# Antibody Fv design against UPF0250 protein COA42_05480

The target was UPF0250 protein COA42_05480, a small protein from Gammaproteobacteria.

Target sequence: MSEQTPPKIEFPCPDYLIKSMGVATDDYKQAVLAVMDKHAPGYDLDKVTVKPSRNGRFISVTVFIVATGLPQLQAIFDDLKKHPSTKMVL

Starting Fv: VH: QVQLVQSGAEVKKPGSSVKVSCKASGDIDDIFMVSWVRQAPGQGLEWMGGIITMDVDPNYAPKFQDTVTITADKSTNTVYMEMRSLRSEDTAVYYCASSSNLRIASPNFDPWGQGTLVTVSS VL: QSALTQPASVSGSPGQSITISCTGTSSDGGGFFPASWYQQHPGKAPKLMIFDNTKRKSGVSNRFSGSKSGNTASLTISGLQVEDEADYYCSSGFGFFLWTVFGGGTKLTVL

A model of the two together, with the target as the first chain:
């Protein structure tokens, strides 16, 4: 029958997508990138995208990193969720 | 709280397709994510895929990647799930569900639509 | 089969406490990705009860509590009532492609 087994993450995982969505403040992109600089230095700045919501209240910052392990991912997500403007991290 | 209202039940023949709608009562930009979850009779919940509403960026469970298309129409605050090449085992209740609260690494689904029964039979 | 294992059924009497387990494998990030719990009565859509391992959704009775230790999340229902009889699902995200997995579900019977 149907299987709900996700693929395992193999580390290092190149081009691991992180999407951080938050209140559209002037500083939010920089706050996200500062977390990436701390935990995943060397990510490709040319692949960073920022998209505003249609209503202008939120922005989505997308970054691709080399994920080196679950402790790194946990540190990234913990730091992102501490930011008061963050609404959702995927 | 946002409400999600789904289109009505469908009866389909094998090999056909179905497109189920999920209309939000408010601006879907405030919802962030809408997912589709199905439940075959007597079975558990199965995540099919979801869409980031801000980017109109769908993602699918691998099982559904070739047969399901999730789209969003921001002007009508409606998300759609289309499933092609239907088979009798695709008979299920199909739910949409949203994640508008803070989410870290694991979407929580609240609210849910009322469900749409899709019956696939000869 | 799901990557999240729940018992098929549990039972208890009114007034008792019961616990439903939800176990993932350690290599699948069981310590990283928070768990959620859903209640589903027959013919109804699931209802979010617990998210982020331990946080109760607004309006959910404090008889419902969640916890997580290692790869196992737990839903505990104290002061069991007849209306608690339902199916219960855990879920967890896996941090790429928005992938979400539900456990197989647990039928709670109140005797």
């Amino acid at each position: 029958m149907s299987e709900q087994t996700p693929p395992k993450i193999e580390f290092p995982c190149p081009d691991y997508l992180i999407k951080s969505m938050g209140v559209a403040t002037d500083d939010y992109k920089q706050a996200v990138l500062a977390v990436m600089d701390k935990h995943a230095p060397g990510y490709d700045l040319d692949k960073v995208t920022v998209k505003p919501s249609r209503n202008g209240r939120f922005i989505s910052v997308t970054v691709f990193i080399v994920a080196t392990g679950l402790p790194q991912l946990q540190a990234i997500f913990d730091d992102l969720k501490k930011h008061p403007s963050t609404k959702m991290v995927l | 709280q946002v409400q999600l209202v789904q289109s009505g039940a469908e009866v389909k023949k094998p090999g056909s397709s179905v497109k189920v709608s999920c209309k939000a009562s408010g601006d879907i930009d405030d919802i962030f994510m809408v997912s589709w979850v199905r439940q075959a009779p007597g079975q558990g919940l199965e995540w099919m895929g979801g869409i980031i509403t801000m980017d109109v960026d769908p993602n699918y469970a691998p099982k559904f990647q070739d047969t399901v298309t999730i789209t969003a129409d921001k002007s009508t605050n409606t998300v759609y799930m289309e499933m092609r090449s239907l088979r009798s085992e695709d008979t299920a209740v199909y739910y949409c569900a949203s994640s508008s609260n803070l989410r870290i690494a694991s979407p929580n689904f609240d609210p849910w639509g009322q469900g749409t029964l899709v019956t696939v039979s000869s | 089969q799901s990557a999240l294992t729940q018992p098929a059924s549990v039972s208890g009497s009114p007034g008792q406490s019961i616990t439903i387990s939800c176990t993932g494998t350690s290599s699948d990030g069981g310590g990283f990705f928070p768990a959620s719990w859903y209640q589903q009565h027959p013919g109804k859509a699931p209802k979010l009860m617990i998210f982020d391992n331990t946080k109760r959704k607004s309006g959910v009775s404090n008889r419902f509590s969640g916890s997580k230790s290692g790869n196992t999340a737990s839903l505990t229902i104290s002061g069991l009532q007849v209306e608690d009889e339902a199916d219960y699902y855990c879920s967890s995200g896996f941090g790429f492609f928005l992938w979400t997995v539900f456990g197989g579900g647990t039928k709670l019977t109140v005797l």

The site covered a strand surface (K19, M21, F58, K87, M88, L90), a polar loop (S53 to R57), a helix (L70 to K81) and the N-terminal tail. All structures and binding effects here were model predictions, and experiments might show otherwise.

Binder residues are marked VH or VL and numbered sequentially along each chain, rather than by an antibody scheme. Unmarked residues belong to the target. Each variant was built on and compared with the template, the leading design at the time.

## The tail and the polar loop

VL F96I replaced a CDR-L3 ring that lay against P7, I9 and Y16. Predicted affinity hardly moved, and the starting Fv remained the template. The isoleucine only grazed P7, which suggested that the ring's contacts contributed little in this pose.

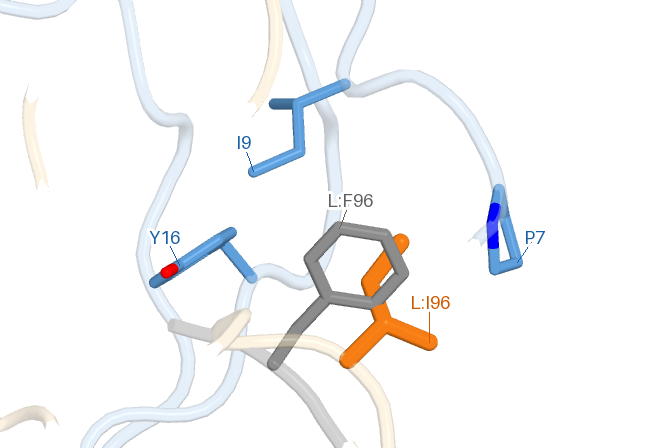
VL F96I beside target P7, I9 and Y16, with the old side chain gray, the new one orange and target residues blue. The close-ups each come from a single predicted structure, whose polar contacts are dashed; only those that persist from model to model count as bonds in the text.

VH D27I/P107R removed a CDR-H1 hydrogen bond to N55 and changed a CDR-H3 proline that had no lasting target contact. The pair was expected neither to help nor to hurt, and was not kept. The isoleucine brushed R57 and the arginine brushed L90. VH D30 also lost its bond to N55, so neither bond appeared essential.

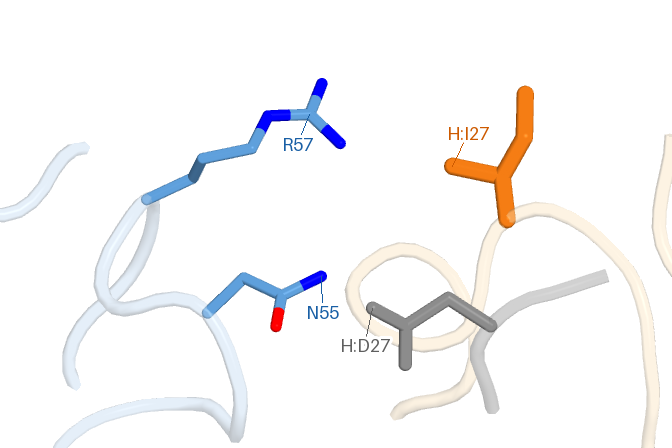
VH D27I with target N55 and R57.

VH D29S and VL F32L came together. The aspartate had rested against S53 and R54 and hydrogen-bonded to the backbone of R54 and N55, while the phenylalanine had touched Q74. This variant was predicted to weaken binding and was dropped. The leucine still met Q74, but the serine merely skimmed the loop. Losing the carboxylate's backbone bonds was the likelier cost, though it was not tested alone.

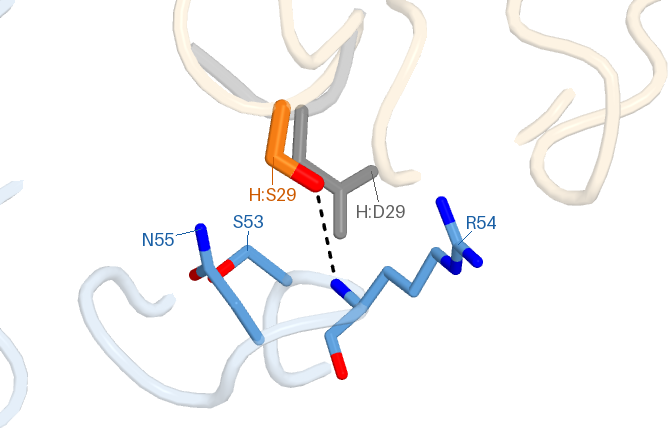
VH D29S with target S53, R54 and N55.

VH D29L/I104F changed the same aspartate and a CDR-H3 isoleucine that touched F77. By the model, the variant was less likely to bind, so the template stood. The new ring reached both L73 and F77, but the leucine, whose side chain cannot hydrogen-bond, left the loop. VH F32 also lost M21 and F58. Added helix contact apparently could not offset these losses.

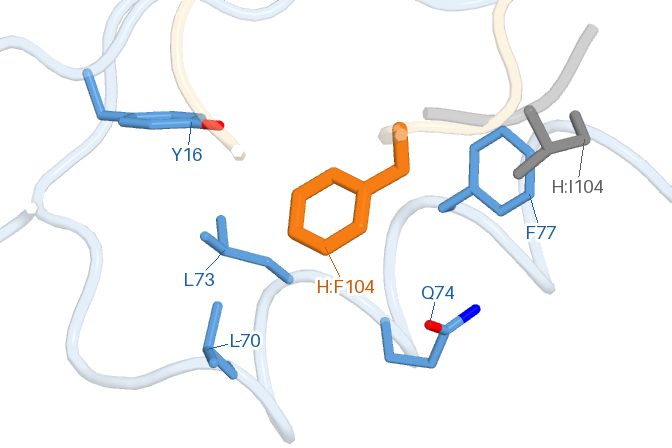
VH I104F with target L73, F77 and nearby residues, the old binder superposed on the new pose.

## The strand surface and CDR-L3

VH F32L altered a CDR-H1 ring seated among M21, F58, K87 and M88. The replacement was expected to reduce affinity and was discarded. The leucine made no persistent contact. Neighbouring VH I31 took up F58 and M88, while VH D27 and VH D29 lost bonds to the polar loop. The ring probably both filled this hydrophobic patch and held CDR-H1 in position.

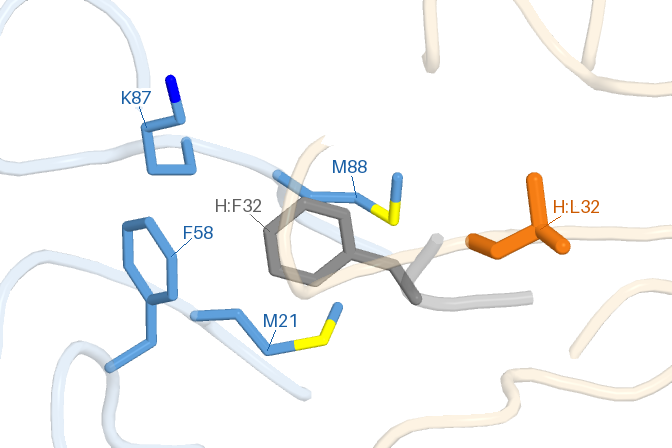
VH F32L with target M21, F58, K87 and M88.

VL F96A cut the ring beside P7, I9 and Y16 down to a methyl group. The model found this variant about as likely to bind as the template, which stayed. Alanine kept just a faint contact with I9. As with isoleucine, the ring seemed dispensable in this setting.

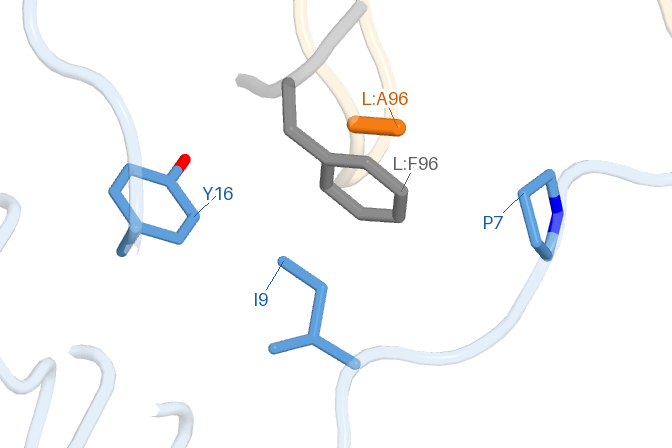
VL F96A with target P7, I9 and Y16.

VH D55G was paired with VL V101F. The CDR-H2 aspartate had formed a salt bridge with K19, and the valine had lain along Q4 and P6. Together they were expected to hurt binding and were not retained. Glycine lost touch with the target, whereas phenylalanine kept the tail contacts and added T5. The missing charge pair was a plausible cause, although the bulkier ring could have contributed.

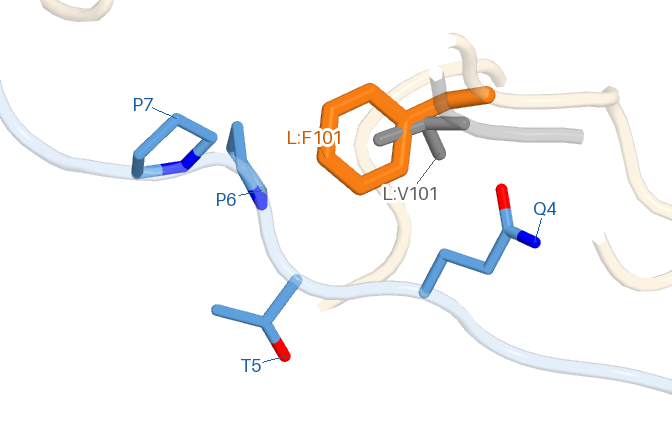
VL V101F with target Q4, T5, P6 and P7.

VH M54I changed a CDR-H2 methionine that stretched across M21, S53, F58, I59 and S60. It was predicted to strengthen binding, and the variant became the template. Isoleucine retained M21, S53 and S60, and VL F97 gained contact with K19. A shorter, branched side chain may have suited the strand surface by covering it with less flexibility to lose, even though it reached fewer residues.

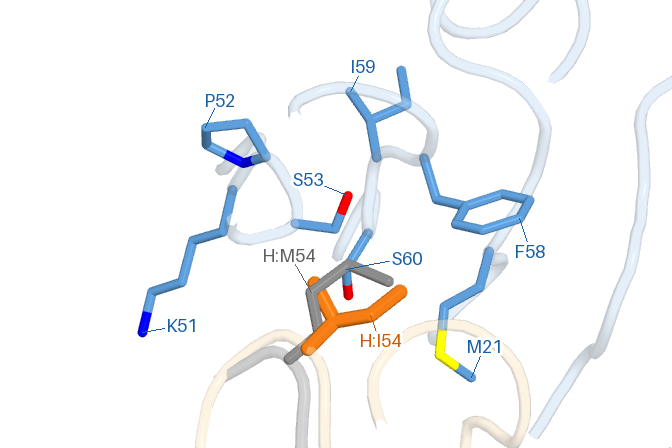
VH M54I with target M21, S53, F58, I59 and S60.

VH F32Y/S100P was combined with VL S27R. The phenylalanine had contacted M21, F58, K87 and M88, while the VH serine had been marginally near M88 and the VL serine near K8. A large reduction in affinity was expected, and the variant was set aside. Tyrosine lost M21, proline made no stable contact, and arginine brought a positive charge close to K8. Repulsion, a constrained CDR-H3 backbone or the added hydroxyl could each have mattered.

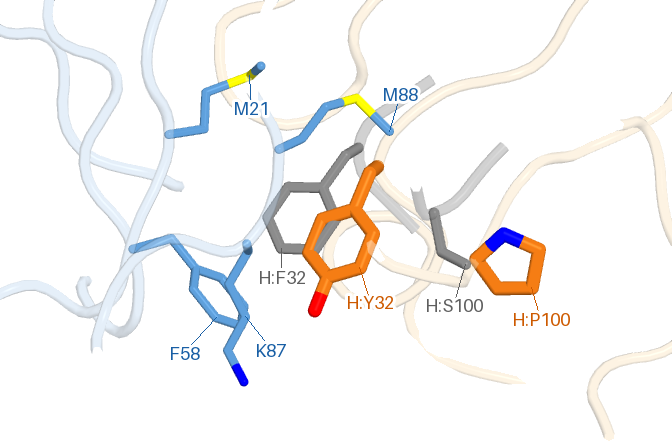
VH F32Y/S100P with target M21, F58, K87 and M88.

VH N101S accompanied VL G95I/L98K. In the template, the asparagine only brushed K87 and M88, the glycine only brushed I9 and Y16, and the leucine rested on L90. This combination was expected to enhance affinity, and all three replacements were carried forward.

The serine stayed peripheral. The isoleucine met L73 and F77 and made a backbone hydrogen bond to Y16. The lysine kept L90 and bonded to the backbone of L17, a dual role suited to its long carbon chain and polar tip. These CDR-L3 contacts offered a likely explanation, but no replacement was isolated.

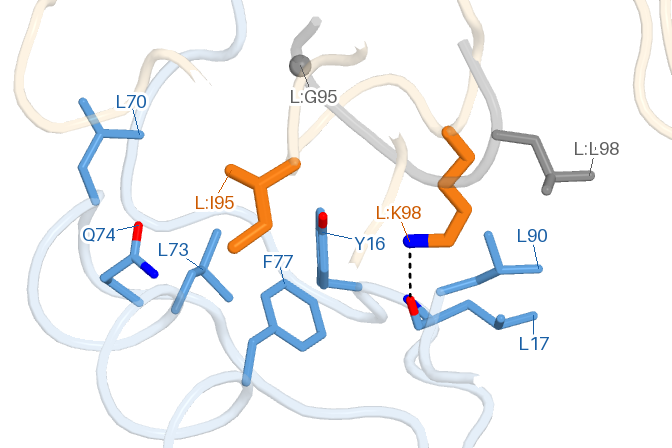
VL G95I/L98K with target Y16, L17, L73, F77 and L90, the old binder superposed on the new pose.

## The strand surface and the helix

VH F32L/A105L changed the ring, now against F58, K87 and M88, and a CDR-H3 alanine at the fringe of V89 and L90. Binding was predicted to weaken, so the template was unchanged. VH L105 gained F77 and V89, but VH L32 held only M88. Given the earlier result for VH F32L alone, losing the ring was the probable cause.

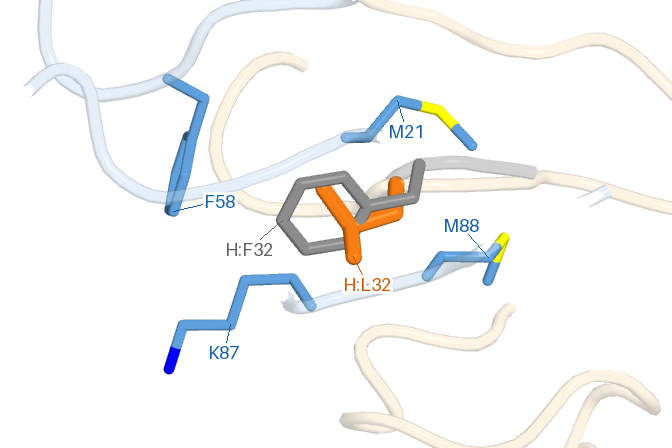
VH F32L with target M21, F58, K87 and M88.

VH I54L/I104V came with VL F96Y. VH I54 had touched M21, K51, S53 and S60, and VH I104 had touched F77 and V89. VL F96 by then lay against I9, L70 and L73. The variant was less likely to bind, by the model, and was not adopted. Leucine traded K51 for F58, valine added K81, and tyrosine kept only I9. Lost hydrophobic cover on the helix may have mattered, but the effects could not be separated.

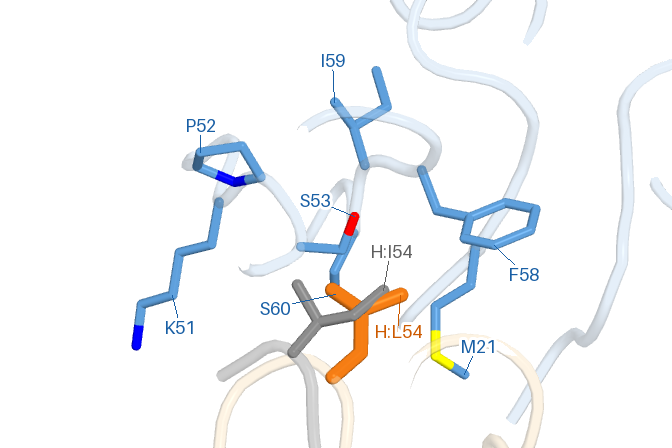
VH I54L with target M21, K51, S53, F58 and S60.

VH F32Y, on its own, added a hydroxyl to the ring contacting F58, K87 and M88. It was predicted to weaken binding greatly and was dropped. Tyrosine touched the same residues, so the contacts did not explain the loss. The hydroxyl may have been crowded, or buried without a partner. This replacement could also have accounted for much of the predicted loss when it was combined with VH S100P and VL S27R.

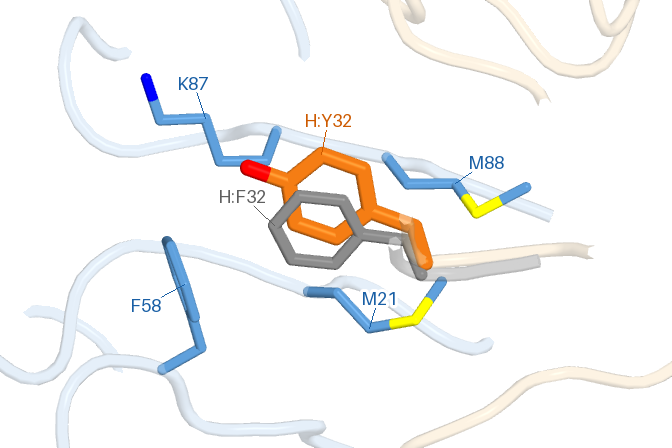
VH F32Y with target M21, F58, K87 and M88.

VH I104A and VL P34Y shortened the side chain against F77 and V89 and replaced a CDR-L1 proline that had no regular target contact. The pair was expected to help binding and became the new template. The alanine's backbone hydrogen-bonded to K81, while the tyrosine only grazed Q74. VH I52 and VH L102 gained M88, although VH F32 lost it. Less bulk may have let CDR-H3 settle against the helix, but neither replacement could be credited alone.

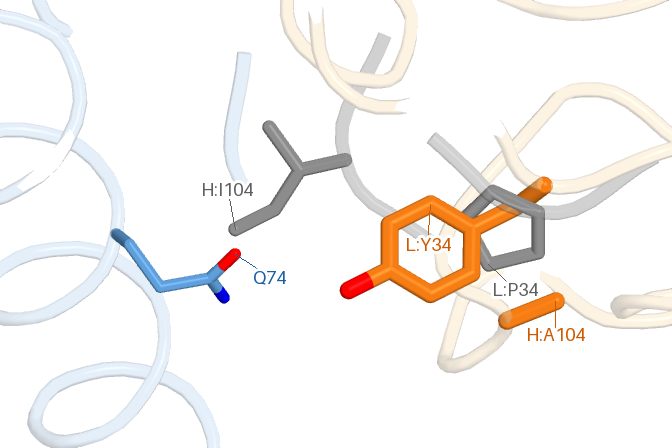
VH I104A and VL P34Y with target Q74, the old binder superposed on the new pose.

## Around M21, M88 and L90

VH F32D/I52V/L102F changed a cluster of hydrophobic residues. VH F32 had contacted M21, F58 and K87, VH I52 had spanned K19, M21, M88 and L90, and VH L102 had rested on M88. The model rated this variant far less likely to bind, and it was discarded. Aspartate formed a salt bridge with K87 but lost M21 and F58. Valine kept only M21 and L90, and the new phenylalanine scarcely reached K87. A charge pair apparently could not substitute for the hydrophobic cover.

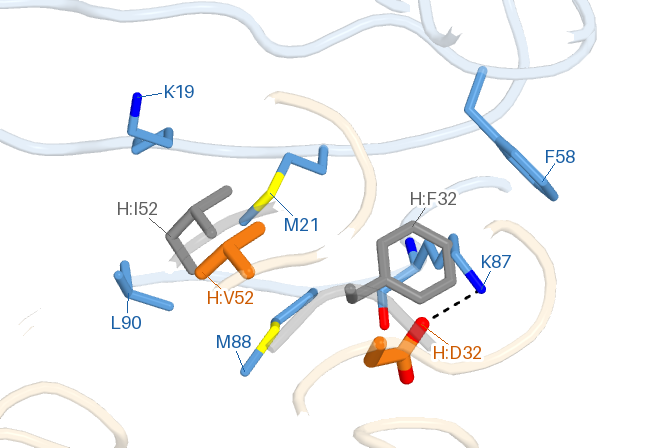
VH F32D/I52V with target K19, M21, F58, K87, M88 and L90.

VH I52W put a large ring in place of the isoleucine spanning K19, M21, M88 and L90. Affinity was expected to fall, and the template stood. Tryptophan touched only L90, and VH L102 lost M88. The indole was probably too bulky to sit where the isoleucine had.

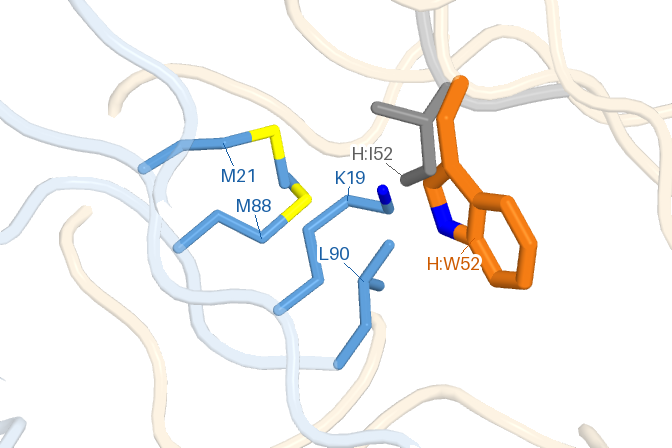
VH I52W with target K19, M21, M88 and L90.

VH I52V was joined by VL F32I/W99F. Besides that same isoleucine, this changed a phenylalanine against L70 and Q74 and a tryptophan against P7 and I9. Predicted binding was essentially unchanged, and the replacements were not kept. Valine retained K19 and M21, the new isoleucine Q74, and the new phenylalanine P7. VH M33 picked up L90, perhaps compensating. Valine's tolerance here suggested that it had not been the main problem in VH F32D/I52V/L102F.

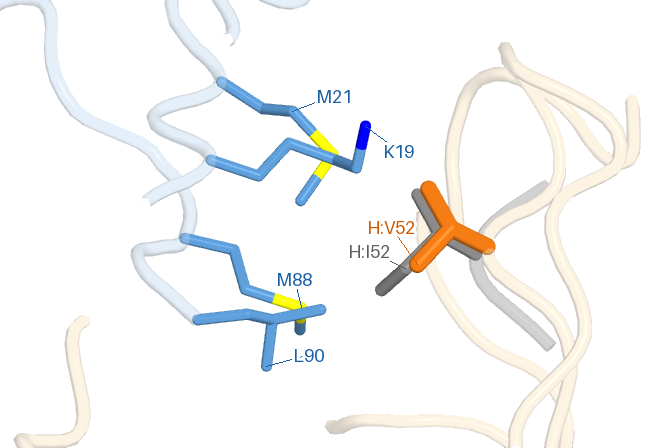
VH I52V with target K19, M21, M88 and L90.

## What the target wanted from a binder

The best design overall carried VH M54I/N101S/I104A and VL P34Y/G95I/L98K. It was predicted to bind far more strongly than the starting Fv, and its modelled interface was confident.

Final Fv: VH: QVQLVQSGAEVKKPGSSVKVSCKASGDIDDIFMVSWVRQAPGQGLEWMGGIITIDVDPNYAPKFQDTVTITADKSTNTVYMEMRSLRSEDTAVYYCASSSSLRAASPNFDPWGQGTLVTVSS VL: QSALTQPASVSGSPGQSITISCTGTSSDGGGFFYASWYQQHPGKAPKLMIFDNTKRKSGVSNRFSGSKSGNTASLTISGLQVEDEADYYCSSGFIFFKWTVFGGGTKLTVL

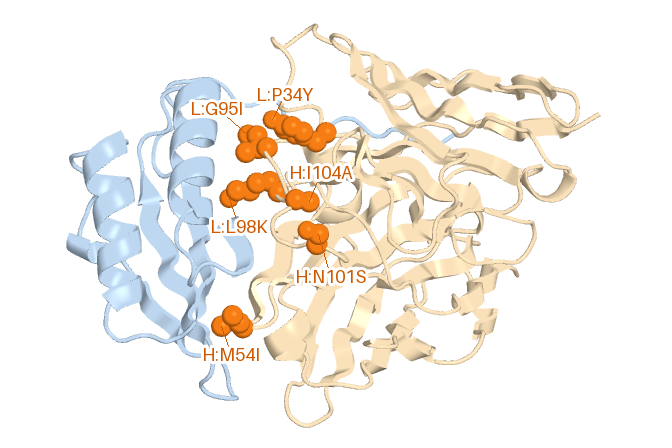
The whole final complex, with the target pale blue, the binder pale orange and side chains that differ from the start shown as orange spheres.

On the strand surface, the predictions favored phenylalanine at VH 32 against M21, F58 and K87, with compact, branched hydrophobic residues nearby. Isoleucine suited VH 54, and isoleucine or valine suited VH 52. At the polar edges, they favored keeping aspartate at VH 29 for the backbone of R54 and N55, and at VH 55 for K19, though both were changed only in combinations.

Toward the helix, the favored design had isoleucine at VL 95 against L70, L73 and F77, and alanine at VH 104 with its backbone bonded to K81. Lysine at VL 98 linked L90 with the backbone of L17. Each of these arrived with other replacements, so their individual value remained uncertain. VH 27 appeared tolerant, as did VL 96 in the starting pose.

The predictions argued against leucine, aspartate or even tyrosine at VH 32, and against tryptophan at VH 52. They also suggested that extra hydrophobic contact at the periphery would not repay the loss of that central ring or of the aspartates' polar bonds.